Interviewer: The target is the iron-sulfur cluster assembly protein CyaY from an Oceanospirillaceae bacterium: MNEAQYHAQLDELMVELEEILDEAETDLDFVTSGGLMTITCESGVQLIVSRQAPLLQLWLASPAGGMRFVFDNEASVWQQDDEQAASFGAVIGQILAQFAGEELDCMSLDAID

The starting antibody Fv, numbered sequentially along each chain, is: VH: QVQLVQSGAEVKKPGSSVKVSCKASGGSIRNFSLSWVRQAPGQGLEWMGWIILIFGLINYAQKFQGRVIITADESSNTAYMELNSLKSEDTAVYYCAKLGYDIADDNKPFSYEYSAIWGQGTMVTVSS VL: DIVLTQTPLSLPVSLGDQASISCRSSQSLVLLFGNIQLHWYLQKPGQSPKLLIYKASNRASGVPDRFSGSGSGTDFTLKISRVEAEDLGVYFCSQDLLLTPITFGAGTKLELK

The predicted pose of the binder on its target:
């Protein structure tokens, strides 16, 4: 993956994530600026989705900790850069369930072309 | 190894302000959460706020909201805490501290290894 | 904000005693992925706090094995199997979930009878 492909993939991922958040039943606020999305839950809890272009990585920060994802070219999915290899869609869905209290279907984030 | 060195002790009058500096070495202040914590004589630890430069985020304890300003200068690798409208009950040792994980590091971004690095503390005395 | 309640606030001991200190959190500190953001510090007079135990049960570098931490969820315990003179001081629990306000227990003073 080169930097142009990286940004194109994440541009589409961020648009899809915004659509998921806009369709949420709970009051989720988000602001995207400079490659960083800040999601604020009704409780005031913040979640961070961040581009890290020098590393070709996608970062997710929450009270549960920080996680980093790399693109798996064979599976065409953003996966954790560790032994768990969990997908970004699976992880952010779990985090939203815990901190926003809503089961959101985030599997479309694992299917960005 | 990150090290935090703070500015020297200060004596202030009620109603004035204090600005304490915290210079980091051995790591960039951009890459970790930096907190300010104070301790009045004989009392417990009281968190005042943190700054996370890489995310551009600052969080203040509700008690200090409106009186505390936390800033950082990445080029000098120095953080600042300014407390305004000082009262005698603000007499305390003020600490800066790296508490928690490195958020960014070439070898271990979001490391699960916890660290706690405290500055030496800055005594601020507020007296008439 | 997460409230940490320490008991006891004062713990008089004789050297060689076993000591036990409790910290209770107003909400669970065991979040997704097994991250437990509960830590223990010792502060001696005129010094900055020193980390003893991180993530509930892990001894920090240089901490003797007579110190142990345990607990999960909301209830956490620090134990000292045989108190030595250098162990006297004030013990604090803390939590530092990412992106949230950091909080401390009120402290437990370990002192000679």
């Amino acid at each position: 993956m080169n930097e142009a492909q990286y940004h194109a993939q994440l541009d589409e991922l961020m648009v899809e994530l915004e659509e998921i958040l806009d369709e949420a039943e709970t009051d989720l606020d988000f602001v995207t600026s400079g490659g960083l999305m800040t999601i604020t839950c009704e409780s005031g809890v913040q979640l961070i989705v961040s581009r890290q272009a020098p590393l070709l990585q996608l970062w997710l920060a929450s009270p549960a900790g920080g996680m980093r994802f790399v693109f798996d070219n064979e599976a065409s999915v953003w996966q954790q850069d560790d032994e768990q290899a969990a997908s970004f869609g699976a992880v952010i869905g779990q985090i939203l369930a815990q901190f926003a209290g809503e089961e959101l279907d985030c599997m479309s984030l694992d299917a960005i072309d | 190894q990150v090290q935090l060195v703070q500015s020297g002790a200060e004596v202030k009058k009620p109603g004035s302000s204090v600005k304490v500096s915290c210079k980091a070495s051995g790591g960039s202040i951009r890459n970790f959460s930096l907190s300010w914590v104070r301790q009045a004589p004989g009392q417990g630890l009281e968190w005042m706020g943190w700054i996370i430069l890489i995310f551009g985020l600052i969080n203040y304890a509700q008690k200090f909201q409106g009186r505390v300003i936390i800033t950082a200068d990445e080029s000098s690798n120095t953080a600042y805490m300014e407390l305004n409208s000082l009262k005698s009950e603000d007499t305390a040792v003020y600490y800066c501290a790296k508490l928690g994980y490195d958020i960014a590091d070439d070898n271990k971004p979001f490391s699960y290894e916890y660290s706690a690095i405290w500055g030496q503390g800055t005594m601020v005395t507020v007296s008439s | 904000d997460i409230v940490l309640t320490q008991t006891p606030l004062s713990l008089p001991v004789s050297l060689g005693d076993q000591a036990s200190i409790s910290c209770r959190s107003s909400q669970s500190l065991v979040l997704l992925f097994g991250n437990i953001q509960l830590h223990w510090y010792l502060q001696k007079p005129g010094q900055s706090p020193k980390l003893l135990i991180y993530k509930a049960s892990n001894r920090a570098s240089g901490v003797p094995d007579r110190f142990s931490g345990s607990g999960s969820g909301t209830d956490f315990t620090l134990k000292i199997s045989r108190v030595e003179a250098e162990d006297l001081g004030v013990y604090f629990c803390s939590q530092d979930l990412l992106l949230t306000p950091i909080t401390f227990g009120a402290g437990t003073k370990l002192e000679l009878k």

Designer: Every structure and change in binding here is predicted, not measured.

Interviewer: Does light-chain F33G + L99W raise predicted binding?

Designer: It doesn't; it lowers it sharply. In the starting design, light-chain Phe33 rests against the target's Met67, Val91 and Ile95, and light-chain Leu99 against its Ile48, Ala61 and Ser62. The variant has no reliable pose. Glycine removes a hydrophobic ring and tryptophan adds bulk, so either could be responsible.

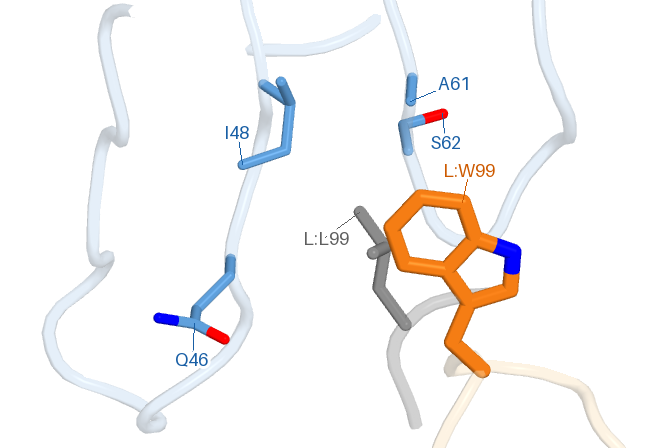
Light-chain L99W overlaid on the earlier pose near target Ile48, Ala61 and Ser62, with the old side chain gray, the new orange and the target blue. Dashes in these pictures mark polar contacts in a single prediction; the discussion ignores those that don't recur across predictions.

Interviewer: Is heavy-chain F110M + light-chain L99M predicted to bind worse than the starting design?

Designer: Yes, far worse, with no trustworthy placement. Heavy-chain Phe110, in CDR-H3, covers the target's Trp59, Ala61, Gly66 and Met67. Both replacements are hydrophobic but flexible, which suggests that shape matters at one position or both.

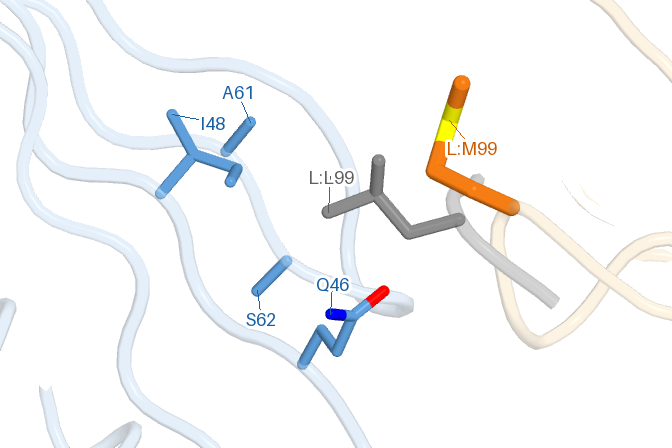
Light-chain L99M overlaid on the earlier pose near target Ile48, Ala61 and Ser62.

Interviewer: What is the net effect of heavy-chain L57R + light-chain L99G?

Designer: A large predicted loss, and again the pose is uncertain. Both leucines originally touch the target's Ile48. Arginine brings a charge beside that hydrophobic residue and glycine leaves no side chain to cover it, but their effects can't be separated.

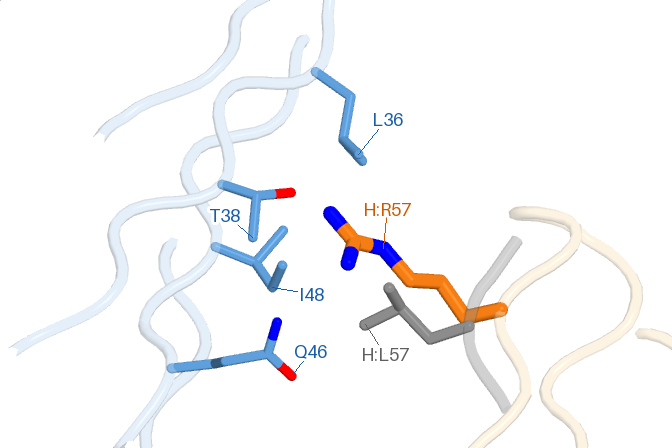
Heavy-chain L57R overlaid on the earlier pose near target Leu36, Thr38 and Ile48.

Interviewer: Does heavy-chain F32Y + Y112N improve binding?

Designer: It does in the prediction, and this design becomes the current lead. Heavy-chain position 32, in CDR-H1, has no lasting target contact with either ring. Heavy-chain Tyr112 only grazes the target's Gly66 and Met67, and the smaller asparagine makes no consistent contact in this model. The contacts don't explain the gain.

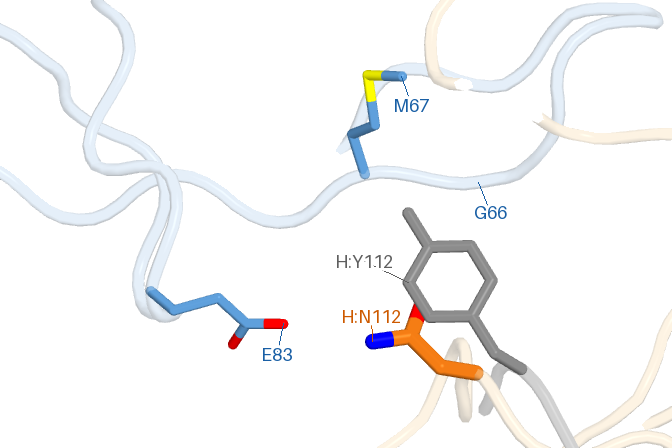
Heavy-chain Y112N near target Gly66, Met67 and Glu83.

Interviewer: Is light-chain L97F + L98F worse than the current lead?

Designer: Yes, it is predicted to be worse. Light-chain position 97 meets the target's Pro63 with either side chain. Light-chain Leu98 lies against the target's Ala61 and Gly65, whereas phenylalanine there meets Ala61, Ser62 and Pro63. This target loop may suit compact CDR-L3 side chains better than rings.

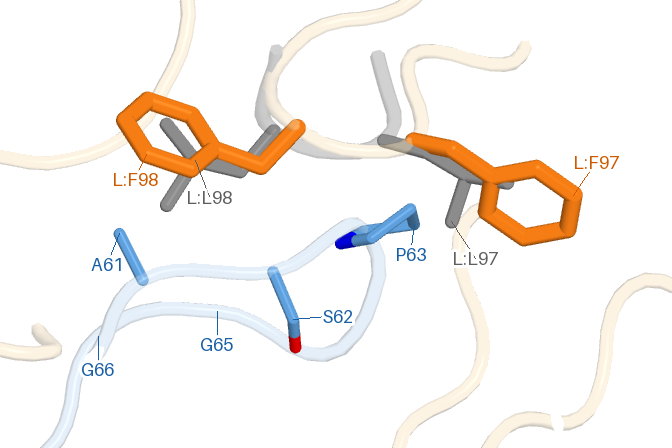
Light-chain L97F + L98F beside target Ala61, Ser62, Pro63 and Gly65.

Interviewer: What does heavy-chain L57K do to binding overall?

Designer: It brings a predicted gain and is carried into the current lead. The leucine in CDR-H2 touches only the target's Ile48. Lysine keeps that contact, and also lies against the target's Thr38 and hydrogen-bonds to it. Its carbon chain probably stands in for leucine while its amine reaches a polar partner.

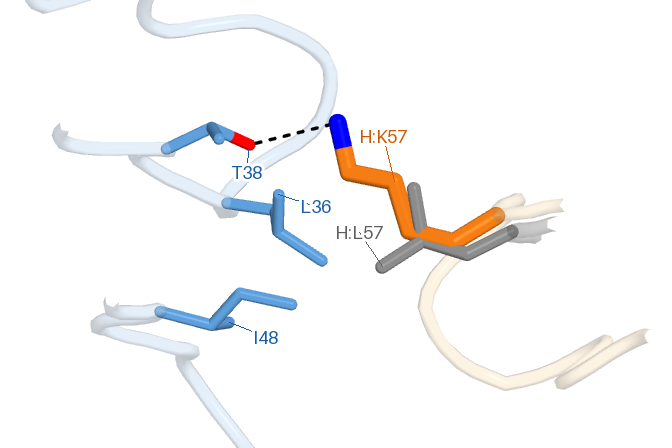
Heavy-chain L57K with target Leu36, Thr38 and Ile48.

Interviewer: Say whether heavy-chain F55V + light-chain L97I raises binding.

Designer: It doesn't; predicted binding falls steeply. Heavy-chain Phe55 spans the target's Leu36, Ile48, Trp59 and Ala61, but valine reaches only Ile48. Heavy-chain Lys57 also loses target Thr38, and heavy-chain Phe110 loses target Met67. Light-chain Ile97 keeps the contact with target Pro63, so I suspect the missing ring, though neither substitution is isolated.

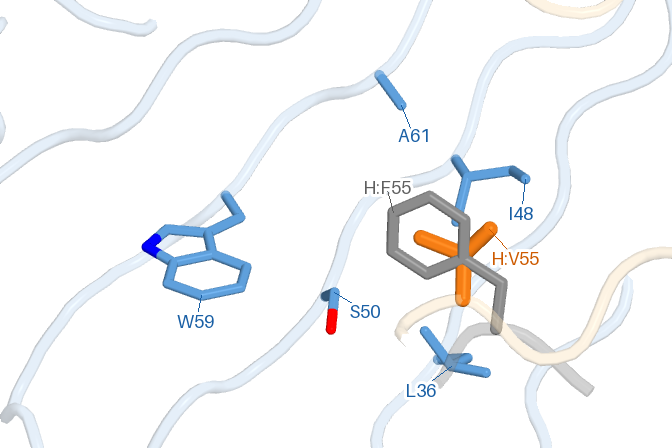
Heavy-chain F55V with target Leu36, Ile48, Trp59 and Ala61.

Interviewer: Does light-chain L97V + L99Q bind less well than the current lead?

Designer: Yes, far less well by prediction, and no dependable pose emerges. Valine shortens the side chain that meets the target's Pro63. Glutamine puts a polar amide where leucine covers the target's Ile48 and Ala61, which could be costly if it is buried without a partner.

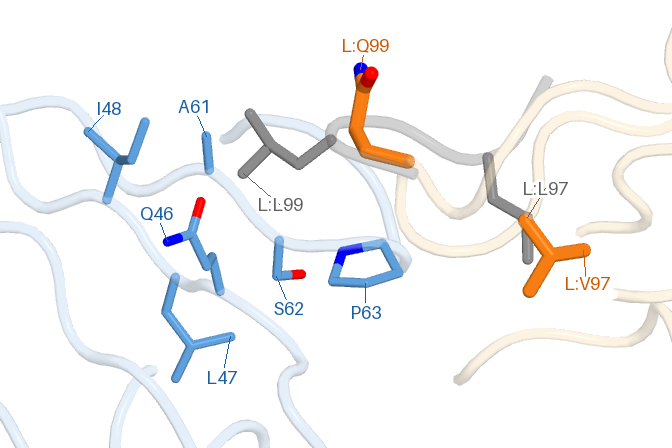
Light-chain L97V + L99Q overlaid on the earlier pose near target Ile48, Ala61 and Pro63.

Interviewer: What is the net effect of heavy-chain Y101D + P109Q?

Designer: A computed gain, so both join the current lead. Heavy-chain Tyr101 touches the target's Gly65, while aspartate has no stable contact. Heavy-chain Pro109 sits against the target's Trp59 and Arg68, while glutamine merely brushes Leu55 and Trp59. Losing these contacts doesn't account for an improvement; perhaps CDR-H3 settles differently without the proline or the tyrosine.

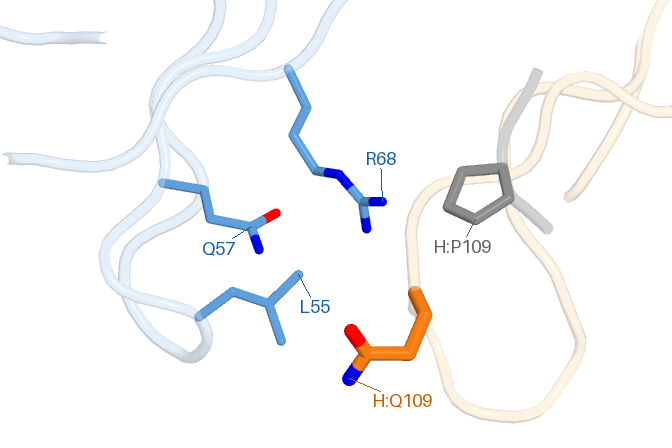
Heavy-chain P109Q near target Leu55, Gln57 and Arg68, with the old binder overlaid on the new pose.

Interviewer: Does heavy-chain N112Y + light-chain L31Y strengthen binding?

Designer: It doesn't; it weakens predicted binding. In the current lead, heavy-chain Asn112 now hydrogen-bonds to the target's Gly66 backbone, and tyrosine keeps such a bond. Light-chain Leu31, in CDR-L1, touches the target's Pro63, Ala64 and Phe99; tyrosine there trades Pro63 for Gln98. Light-chain Phe33 also loses target Ile95. Either added ring might fit less comfortably.

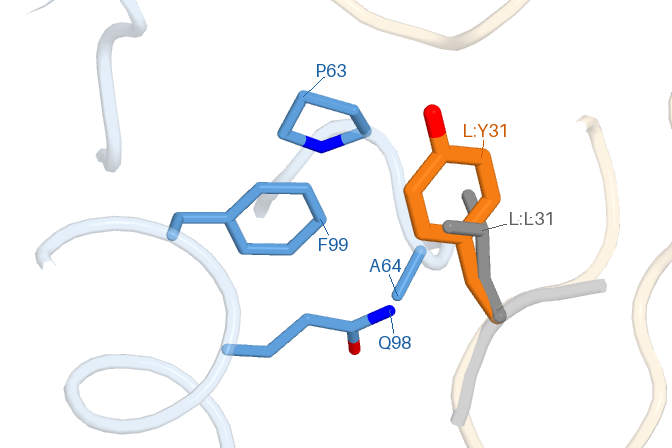
Light-chain L31Y with target Pro63, Ala64, Gln98 and Phe99.

Interviewer: Is heavy-chain F55W + light-chain L99Y a worse binder than the current lead?

Designer: Yes, much worse in the prediction, with no convincing pose. Heavy-chain Phe55 and light-chain Leu99 both press on the target's Ile48 and Ala61. Enlarging both may overcrowd that shared patch.

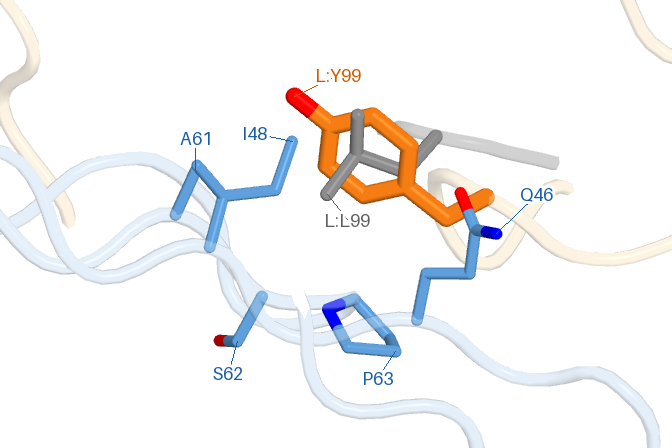
Light-chain L99Y near target Ile48, Ala61, Ser62 and Pro63.

Interviewer: What is the overall effect of light-chain L98F alone?

Designer: A predicted loss. The ring keeps leucine's contacts with the target's Ala61 and Gly65 and adds Ser62 and Pro63, but light-chain Leu97 loses its own contact with Pro63. The larger side chain seems to displace its neighbor, so touching more of the target need not mean fitting it better.

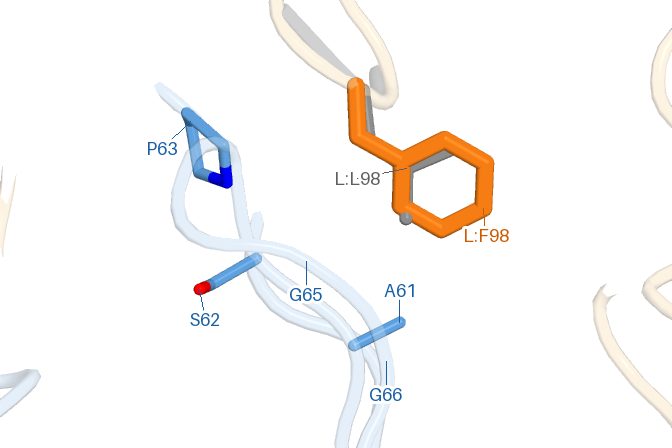
Light-chain L98F with target Ala61, Ser62, Pro63 and Gly65.

Interviewer: Say whether light-chain L31V raises binding.

Designer: It doesn't; predicted binding is about flat, and the current lead stays. The shorter valine keeps the target's Ala64 but no longer reaches Pro63 or Phe99, and light-chain Phe33 loses target Ile95. Those contacts appear to be dispensable here.

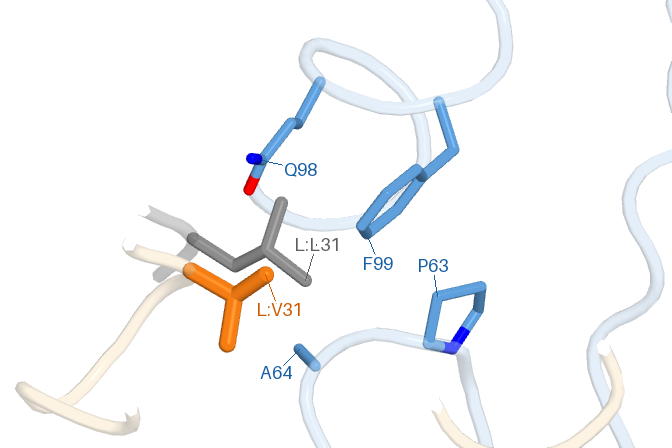
Light-chain L31V with target Pro63, Ala64 and Phe99.

Interviewer: Is light-chain L31P worse than the current lead?

Designer: No, it is predicted to be roughly equivalent, and it isn't kept. Like valine, proline retains only the target's Ala64. Light-chain Leu32 loses its backbone hydrogen bond to target Gln98 and heavy-chain Ile54 loses target Trp59, while light-chain Phe33 gains target Gln94. CDR-L1 seems able to absorb some rearrangement.

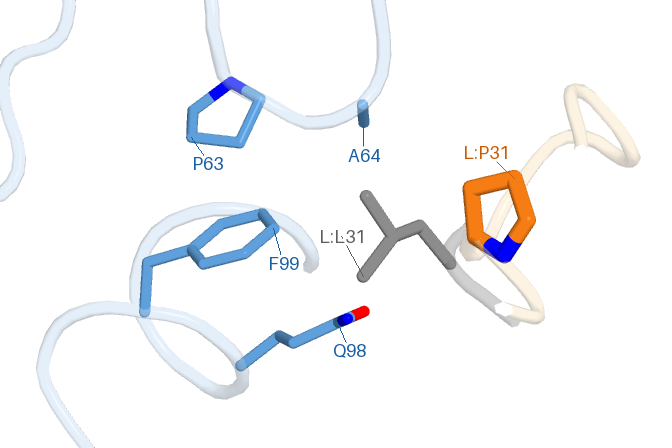
Light-chain L31P with target Pro63, Ala64 and Phe99.

Interviewer: What is the net effect of heavy-chain N112Y + light-chain L98F?

Designer: A net loss in predicted binding. This time heavy-chain Tyr112 lacks asparagine's hydrogen bond to the target's Gly66 and only skims Arg68. Light-chain Phe98 again spreads onto target Ser62 and Pro63 as light-chain Leu97 leaves Pro63. Since L98F is unfavorable alone, the tyrosine's share is unclear.

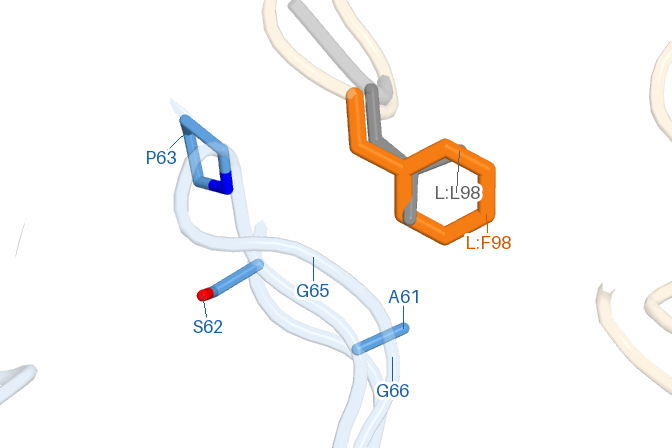
Light-chain L98F beside target Ala61, Ser62, Pro63 and Gly65.

Interviewer: Which design is best overall?

Designer: The one carrying heavy-chain F32Y + L57K + Y101D + P109Q + Y112N, with the light chain unchanged. Its interface is confidently modelled, and it is predicted to bind far better than the starting design: VH: QVQLVQSGAEVKKPGSSVKVSCKASGGSIRNYSLSWVRQAPGQGLEWMGWIILIFGKINYAQKFQGRVIITADESSNTAYMELNSLKSEDTAVYYCAKLGDDIADDNKQFSNEYSAIWGQGTMVTVSS VL: DIVLTQTPLSLPVSLGDQASISCRSSQSLVLLFGNIQLHWYLQKPGQSPKLLIYKASNRASGVPDRFSGSGSGTDFTLKISRVEAEDLGVYFCSQDLLLTPITFGAGTKLELK

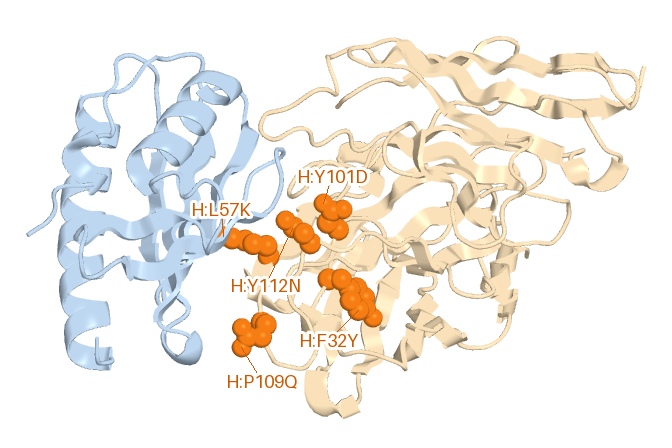
The final complex, with the target pale blue, the binder pale orange and side chains that differ from the start as orange spheres.

Interviewer: What does this target want from a binder?

Designer: The predictions favor well-fitted hydrophobic cover for its strands. That means phenylalanine at heavy-chain 55 over target Leu36, Ile48 and Ala61, phenylalanine at heavy-chain 110 over target Trp59 and Met67, and leucine at light-chain 99 over target Ile48 and Ala61. Light-chain Leu32 and Phe33 cover the target's helix around Ile95, and light-chain Leu97 and Leu98 follow its Pro63 loop.

Among polar contacts, the clearest predicted benefit comes from heavy-chain Lys57 reaching target Thr38. Heavy-chain Asn112 and light-chain Asn35 hydrogen-bond to the target backbone at Gly66 and Ala64 respectively, though their individual value is unknown. Light-chain 31 tolerates smaller nonpolar residues.

The predictions argue against phenylalanine at light-chain 98 and against replacing light-chain Leu99 or Phe33, or heavy-chain Phe55 or Phe110. Every design altering one of those last four fares far worse, though always with a second substitution present.